The target is an HNH nuclease domain-containing protein with the sequence: MDAALTRLVWQRAKGCCEYCQTPQAADEIAFQIDHVMARKHGGPTTVDNLCLSCFHCNSSKGSDIATLAPRTRRLVPLFNPRRQEWPRHFRWEGAYQVGRTQIGDATIVLLKINDPFRVDLRETLIEEGVFPPV

The starting design is a 69-residue minibinder with the sequence: DESLEAFMKDLALIEMEAKELVEEAKNNPNAPMTIKEVMKDYEFQREMFTKFYETGDPKPYEEDDDQEQ

This is the structural model for those sequences.
Amino acid sequence: MDAALTRLVWQRAKGCCEYCQTPQAADEIAFQIDHVMARKHGGPTTVDNLCLSCFHCNSSKGSDIATLAPRTRRLVPLFNPRRQEWPRHFRWEGAYQVGRTQIGDATIVLLKINDPFRVDLRETLIEEGVFPPV
Amino acid sequence: DESLEAFMKDLALIEMEAKELVEEAKNNPNAPMTIKEVMKDYEFQREMFTKFYETGDPKPYEEDDDQEQ
């Protein structure tokens, strides 16, 4: 992947995970440029299908594009940073990411966004006055 | 290919959930859905996911979620 595309993806994300908003600066593990729709599903390597993700969101997502919503048990898409607006599907309640929609709820569960160690990190960042990033 | 295999796995999840709802409808007189309603919903969910797989457009799921609010 060329340097211009890499730079665009990082700049567009403002150096934060596009799923959980954790800043790269707060994490020792390098964030990855990820395909929103994985290449194995035919997802192209283009600006409209790339996002910045932290190690934990990337690892938990794998190649998945959908999962079961926790309340309704219906198969729904994961949140798509290129086609959907983060605030429509999520909000912050302290250090917890909370879903506003079935897509939001399903994404939080699959990506394990509220695992204790991730919540502990965000609590520290909030105390330091640097989270959430906007 | 791997893309088709992953698609078929997701369709199987939709089918598995429908089977569980059918069993609930058979065994629980207070089940929220009848067997006929479960099967109609299953067909709708399968078509909706197939279209999502083909287009990548999650918009219909946002509209469906809005109706639940």

The site centres on a target strand carrying Leu75, Val76 and Pro77, which form a nonpolar surface together with Ile65 and Leu68. Around it lie the target's Arg73, Arg74, Arg83 and Arg88, and all three binder helices contribute to the interface. Every structure and binding outcome described here is computed, and none has been measured. Each variant is built on, and compared with, the best design so far, called the working design.

## Variant 1: Glu17 and Asp66

The first variant changes glutamate 17 to valine and aspartate 66 to arginine. Glu17, in helix 1, lies against target Leu68 and forms a salt bridge with Arg73, while Asp66, in helix 3, pairs with target Arg88. In the prediction, the variant behaves as a greatly improved binder. Val17 still meets target Leu68 and Arg73, Arg66 has no steady partner, and binder Phe49 gains contact with target Ala66. Valine may suit the leucine and the aliphatic stem of Arg73, although neither edit can be credited alone. Both are carried forward.

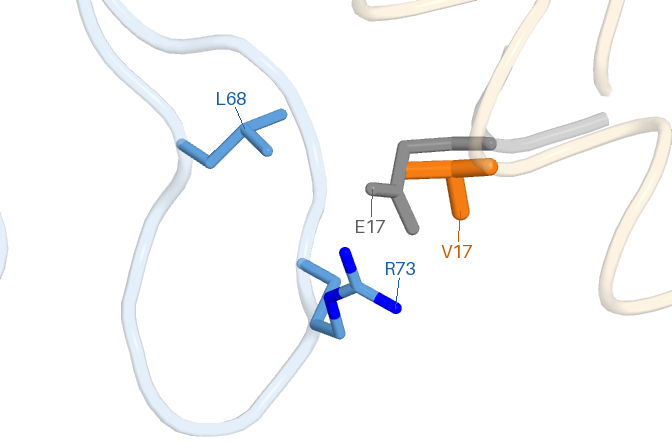
Glutamate 17 to valine beside target Leu68 and Arg73, with the old side chain gray, the new one orange and target residues blue. In every panel, a dashed line is a polar contact in that particular model; the description keeps to bonds found in a majority of the models.

## Variant 2: Glu2

Changing glutamate 2 to aspartate shortens a helix 1 residue that only grazes target Lys40. The model says the edit leaves the interface about as strong as before, and it is not kept. Asp2 grazes the same lysine, binder Ser3 gains a backbone hydrogen bond to it, and binder Glu62 loses its salt bridge with target Arg88. Side-chain length probably matters little at this edge.

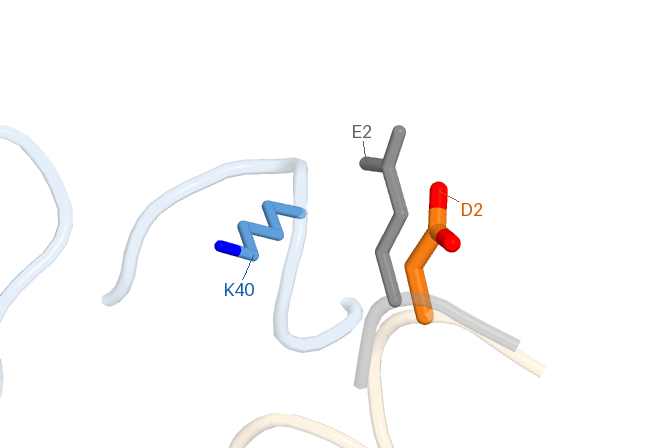
Glutamate 2 to aspartate beside target Lys40.

## Variant 3: Gly56

The edit is glycine 56 to tyrosine, in the loop after helix 2, where the glycine backbone hydrogen-bonds to target Arg83. It seems to diminish predicted affinity sharply, so Gly56 stays. The binder can no longer be placed reliably on the target. The turn may need a conformation that favors glycine, or may lack room for a ring.

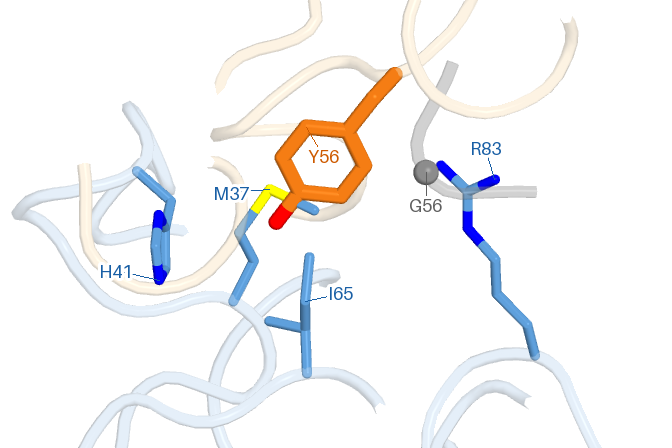
Glycine 56 to tyrosine, overlaid on the earlier pose, with target Met37, His41, Ile65 and Arg83.

## Variant 4: Ser3 and Asp41

This variant combines serine 3 to glutamine with aspartate 41 to lysine. Ser3 brushes target Lys40 and His41, and Asp41, in helix 2, forms a salt bridge with target Arg74. If both edits are made, binding is expected to be much poorer, and neither is kept. No dependable pose emerges. Repulsion between the new lysine and target Arg74 is a plausible cause, but the glutamine may contribute.

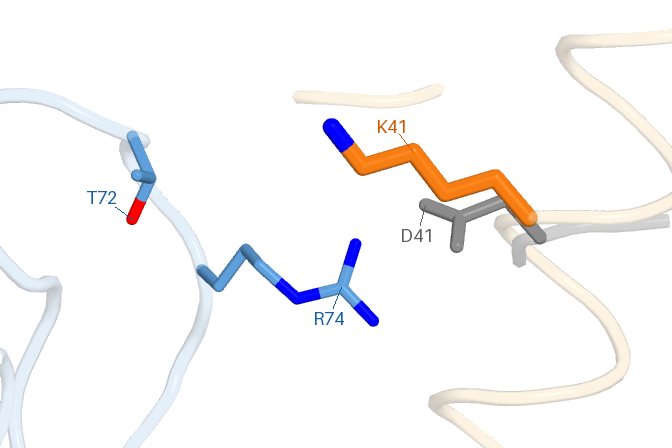
Aspartate 41 to lysine, overlaid on the earlier pose, with target Thr72 and Arg74.

## Variant 5: Pro58 and Gln69

The edits are proline 58 to valine and glutamine 69 to asparagine. Pro58, early in helix 3, rests against target Pro77, Arg83 and Gln84, whereas the terminal Gln69 scarcely reaches target Arg100 and Thr101. With this pair, computed binding comes out far weaker than for the working design, which stands. The binder's placement becomes uncertain. Position 58 is more engaged, making the branched valine the likelier cause, though this variant does not isolate it.

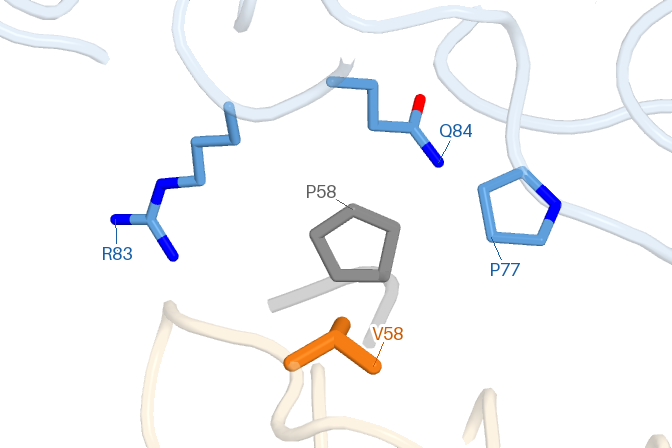
Proline 58 to valine, overlaid on the earlier pose, with target Pro77, Arg83 and Gln84.

## Variant 6: Tyr53

Changing tyrosine 53 to phenylalanine removes a hydroxyl from a helix 2 residue in slight contact with target His41 and Ile65. The modelled variant behaves as a severely compromised binder and is set aside. The pose shifts, and Phe53 holds no steady contact. The tyrosine's faint contacts do not explain so large a loss.

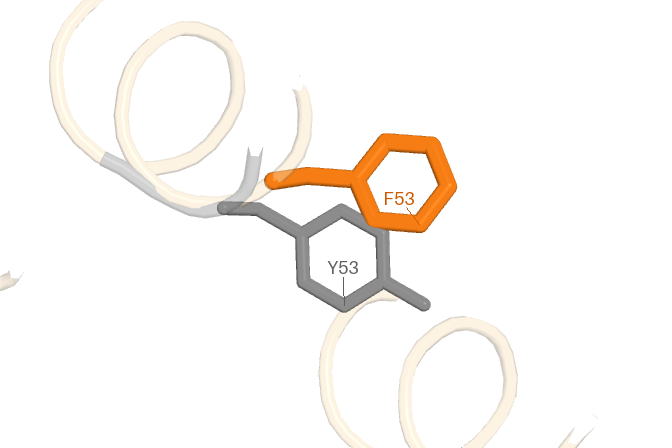
Tyrosine 53 to phenylalanine, with the old binder overlaid on the new pose.

## Variant 7: Pro58

A single edit, proline 58 to aspartate, replaces the ring that sits against target Pro77, Arg83 and Gln84. The model says this greatly weakens the interface, so proline remains. No reliable arrangement is found. Despite the nearby arginine, a short, charged side chain is probably a poor substitute for nonpolar packing here.

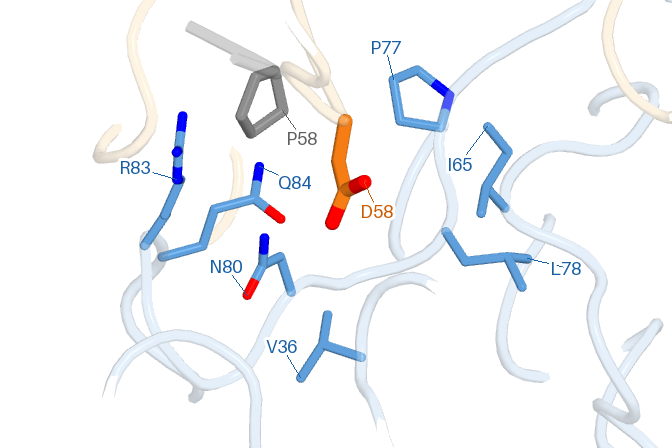
Proline 58 to aspartate, overlaid on the earlier pose, with target residues including Pro77, Asn80, Arg83 and Gln84.

## Variant 8: Thr55

At the end of helix 2, threonine 55 to tryptophan enlarges a residue that just reaches target Arg83. The edit seems to reduce modelled affinity greatly and is dropped. The bound position is left unresolved. The indole might crowd the adjoining turn, but the contacts offer no clear explanation.

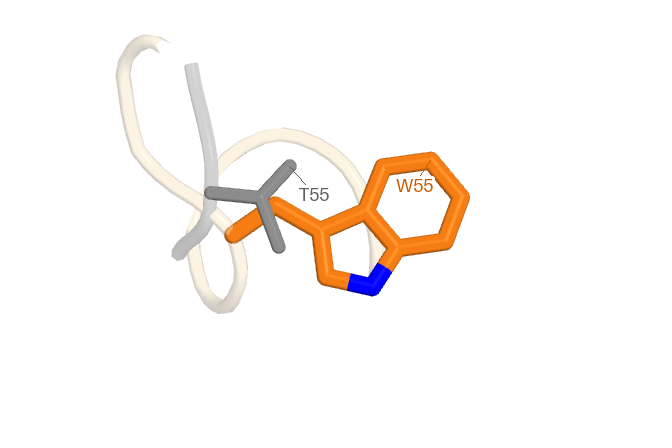
Threonine 55 to tryptophan, overlaid on the earlier pose.

## Variant 9: Gln69

Changing glutamine 69 to glycine strips the side chain from the last residue, which skims target Arg100 and Thr101. If this edit is made, predicted binding is likely to be comparable, and the working design is unchanged. Gly69 has no lasting contact. The side chain appears dispensable, which adds to the suspicion that valine caused the loss in variant 5.

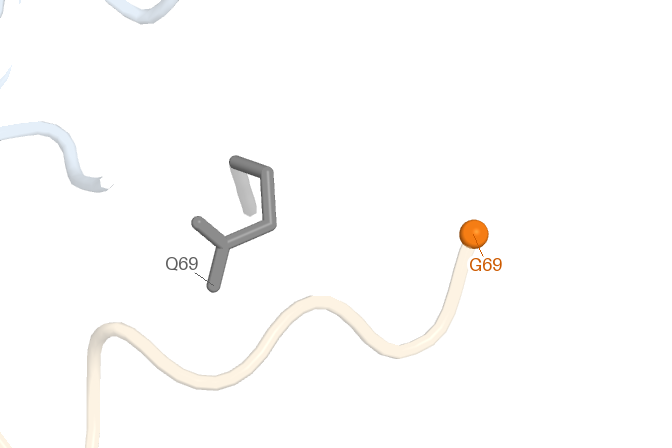
Glutamine 69 to glycine, with the old binder overlaid on the new pose.

## Variant 10: Phe49

The edit is phenylalanine 49 to histidine, where helix 2 presses on target Ala66 and Leu75. With histidine, modelled binding comes out far weaker than for the working design, so Phe49 stays. The model cannot settle on a pose. A smaller, more polar ring probably covers this hydrophobic patch poorly.

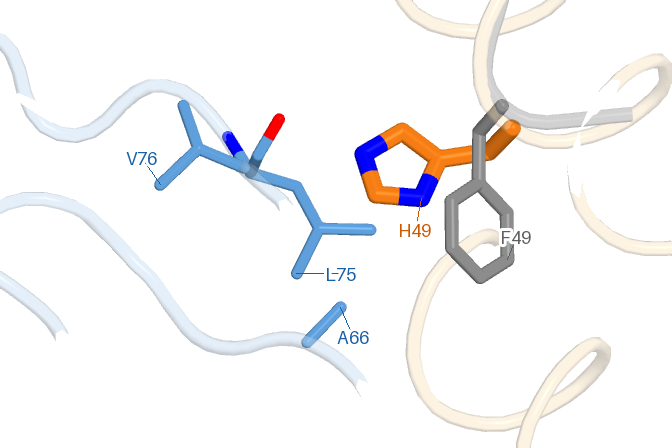
Phenylalanine 49 to histidine, overlaid on the earlier pose, with target Ala66, Leu75 and Val76.

## Variant 11: Asp64

In the binder's helix 3, aspartate 64 to leucine replaces a residue with no steady target contact. The variant is predicted to behave as an improved binder and becomes the working design. Leu64 lies against target Arg74, and binder Glu68 gains a salt bridge to that arginine, while binder Pro58 loses contact with target Pro77. Leucine may help by covering the arginine's aliphatic stem while leaving its charged tip free to pair.

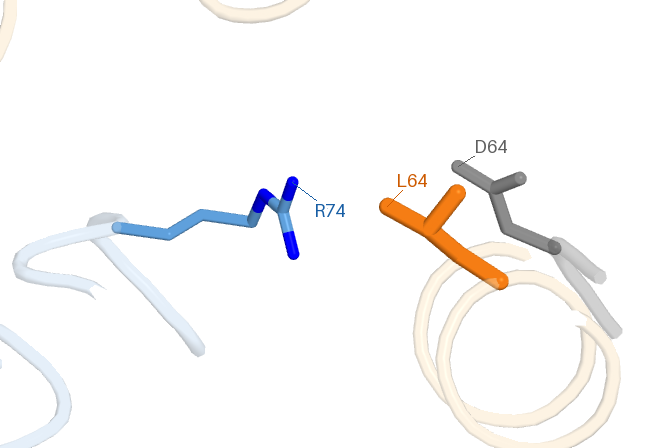
Aspartate 64 to leucine beside target Arg74.

## Variant 12: Asp65 and Arg66

This variant changes aspartate 65 to tyrosine and arginine 66 to glutamate. Asp65 fits against target Thr101 and Gln102 and hydrogen-bonds to the latter's backbone, while Arg66 sits near the like charge of target Arg88. The model says the pair weakens the interface severely, and both are discarded. No trustworthy pose results. Since glutamate should complement target Arg88, losing the aspartate's hydrogen bond is a tempting explanation. However, an acid at 66 was also absent from the favorable variant 1, so either edit could be responsible.

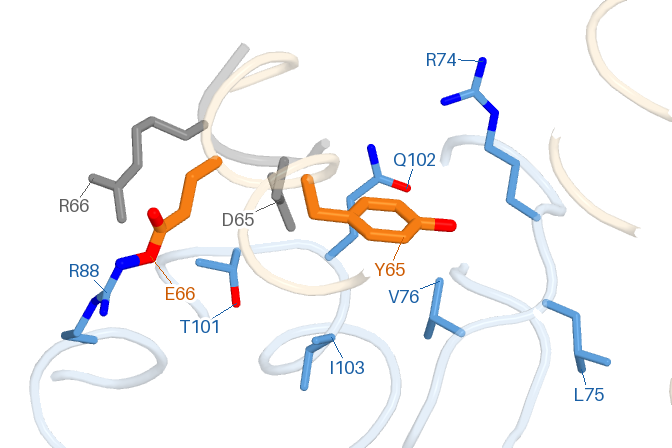
Aspartate 65 to tyrosine and arginine 66 to glutamate, with target residues including Arg88, Thr101 and Gln102.

## Variant 13: Asp10

Changing aspartate 10 to glycine removes a helix 1 side chain that leans on target Leu75. The edit seems to enhance predicted affinity greatly and is carried forward. Gly10 hardly touches the leucine, but binder Glu2, Ala6 and Lys9 now meet target Ser63, Ile65 and Asp64, respectively. Binder Leu64 and Glu68 lose their interactions with target Arg74. Removing a carboxylate from a nonpolar surface probably lets helix 1 settle closer, outweighing glycine's usual cost to a helix.

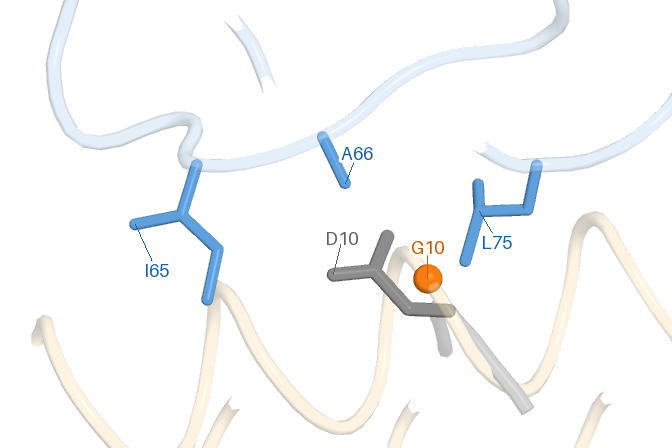
Aspartate 10 to glycine beside target Ile65, Ala66 and Leu75.

## Variant 14: Ile14

One helical turn along, isoleucine 14 to glutamate alters another neighbor of target Leu75. If the edit is made, binding is expected to be comparable, so Ile14 is retained. Glu14 still contacts the leucine. Binder Ser3 gains contact with target Lys40 and binder Glu68 pairs again with target Arg74, but binder Gln45 loses its hydrogen bond to the target's Leu75 backbone. Glutamate's methylene groups may supply enough packing while its charge stays exposed.

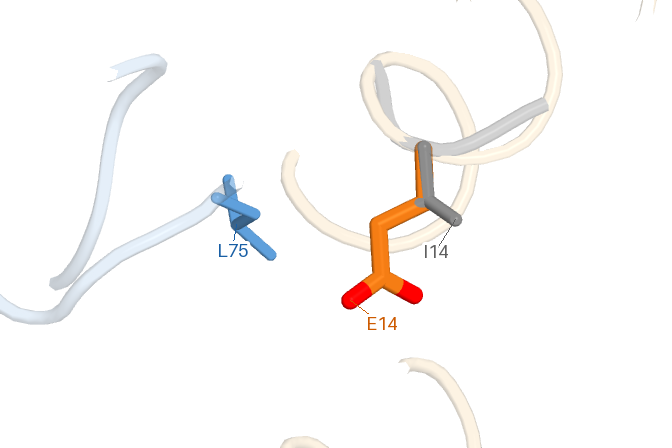
Isoleucine 14 to glutamate beside target Leu75.

## Variant 15: Phe49

The edit is phenylalanine 49 to proline, at a position that now contacts target Ile65, Ala66 and Leu75. With proline, predicted binding comes out much weaker than for the working design, and the edit is rejected. The binder has no well-defined placement. As with histidine, lost hydrophobic coverage is a likely cause, and proline may also distort helix 2.

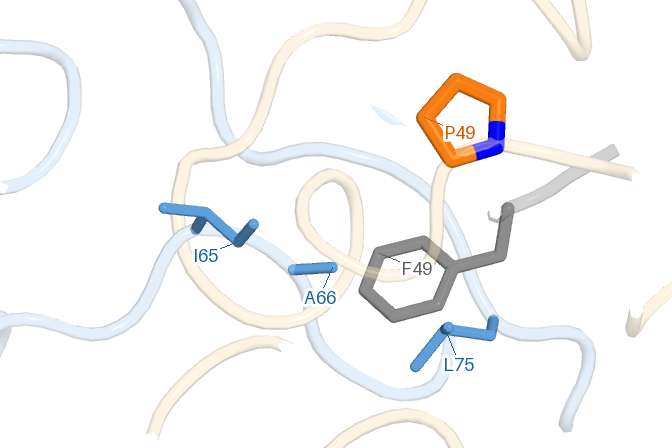
Phenylalanine 49 to proline, overlaid on the earlier pose, with target Ile65, Ala66 and Leu75.

## Variant 16: Asp41

Changing aspartate 41 to glutamate lengthens the acid paired with target Arg74. In the model, the variant behaves as a binder equivalent to the working design and is not adopted. Glu41 preserves the salt bridge, and binder Glu68 also pairs with that arginine. Together with variant 4, this suggests that charge matters more than length here.

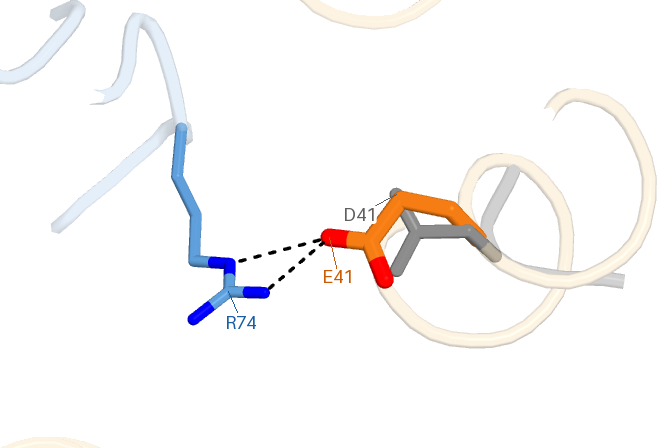
Aspartate 41 to glutamate beside target Arg74.

## Variant 17: Tyr61

In helix 3, tyrosine 61 to leucine replaces a ring lying over target Val76 and Pro77. The model says the edit weakens the interface greatly, so Tyr61 stays. Leu61 touches the same residues, yet binder Lys9 and Pro58 lose their packing against target Asp64 and Gln84, respectively, and binder Thr55 loses its backbone hydrogen bond to target Arg83. New contacts from binder Ser3 to target Lys40 and binder Asp57 to target Arg83 do not compensate. The broad ring may help seat the whole binder.

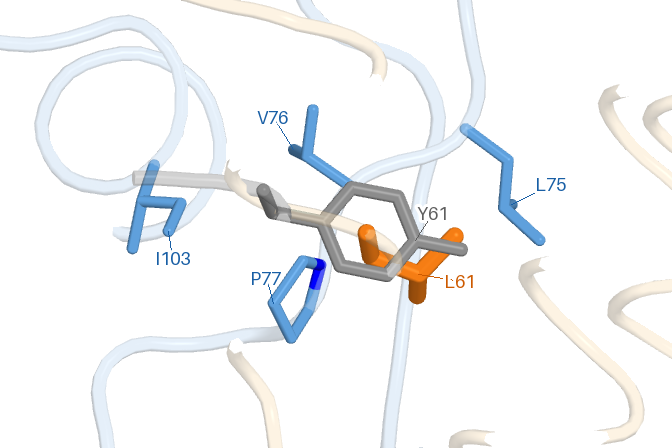
Tyrosine 61 to leucine beside target Leu75, Val76, Pro77 and Ile103.

## Variant 18: Pro58 and Glu68

The edits are proline 58 to methionine and glutamate 68 to serine. Pro58 now rests on target Arg83 and Gln84, and Glu68 hydrogen-bonds to target Gln102. Together they seem to leave predicted affinity intact, and neither is kept. Met58 reaches target Pro77, Asn80 and Gln84, while Ser68 only brushes target Gln102. Binder Thr55 loses its bond to target Arg83, and binder Glu62 parts from target His89. Proline is thus replaceable in this pairing, perhaps because flexible, nonpolar methionine fits where valine and aspartate may not.

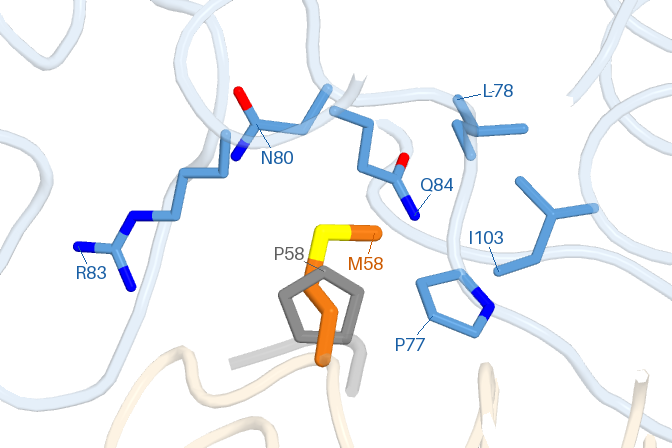
Proline 58 to methionine, with target residues including Pro77, Asn80, Arg83 and Gln84.

## The resulting design and its interface

The best design overall is variant 13, with the sequence: DESLEAFMKGLALIEMVAKELVEEAKNNPNAPMTIKEVMKDYEFQREMFTKFYETGDPKPYEELDRQEQ

It differs from the start by Gly10, Val17, Leu64 and Arg66. It is predicted to bind far better, and its interface is modelled with confidence.

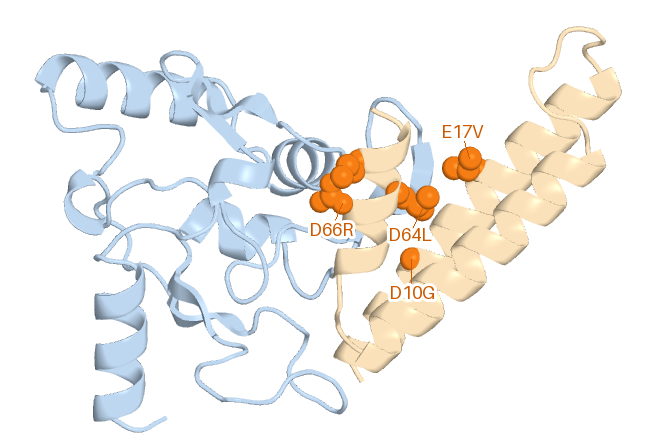
The whole final complex, with the target pale blue, the binder pale orange and side chains that differ from the start as orange spheres.

The predictions favor nonpolar coverage of the target's central surface. Binder Phe49 covers target Ile65, Ala66 and Leu75, binder Phe52 meets Met37, Ile65 and Pro77, and binder Tyr61 lies over Val76 and Pro77. Helix 1 adds Leu13, Ile14 and Val17 around target Leu68 and Leu75, although position 14 also accepts glutamate, and glycine is preferred to aspartate at 10. Val17 is supported only jointly with Arg66, and Leu64 helps when introduced, though its contact does not persist.

Around this core, the predictions favor polar partners: an acid at binder position 41 for target Arg74, Gln45 for the target's Leu75 backbone, Glu62 for target Gln84 and His89, and Asp65 for target Gln102. Binder Lys9 and Glu20 add salt bridges to target Asp64 and Arg73. Most of these assignments rest on modelled contacts rather than isolated edits.

The predictions disfavor histidine or proline at binder position 49, leucine at 61, aspartate at 58, bulky aromatics at 55 and 56, and removal of the Tyr53 hydroxyl. Lysine at 41, valine at 58, tyrosine at 65 and glutamate at 66 also look best avoided, with less certainty because each appears only alongside another edit.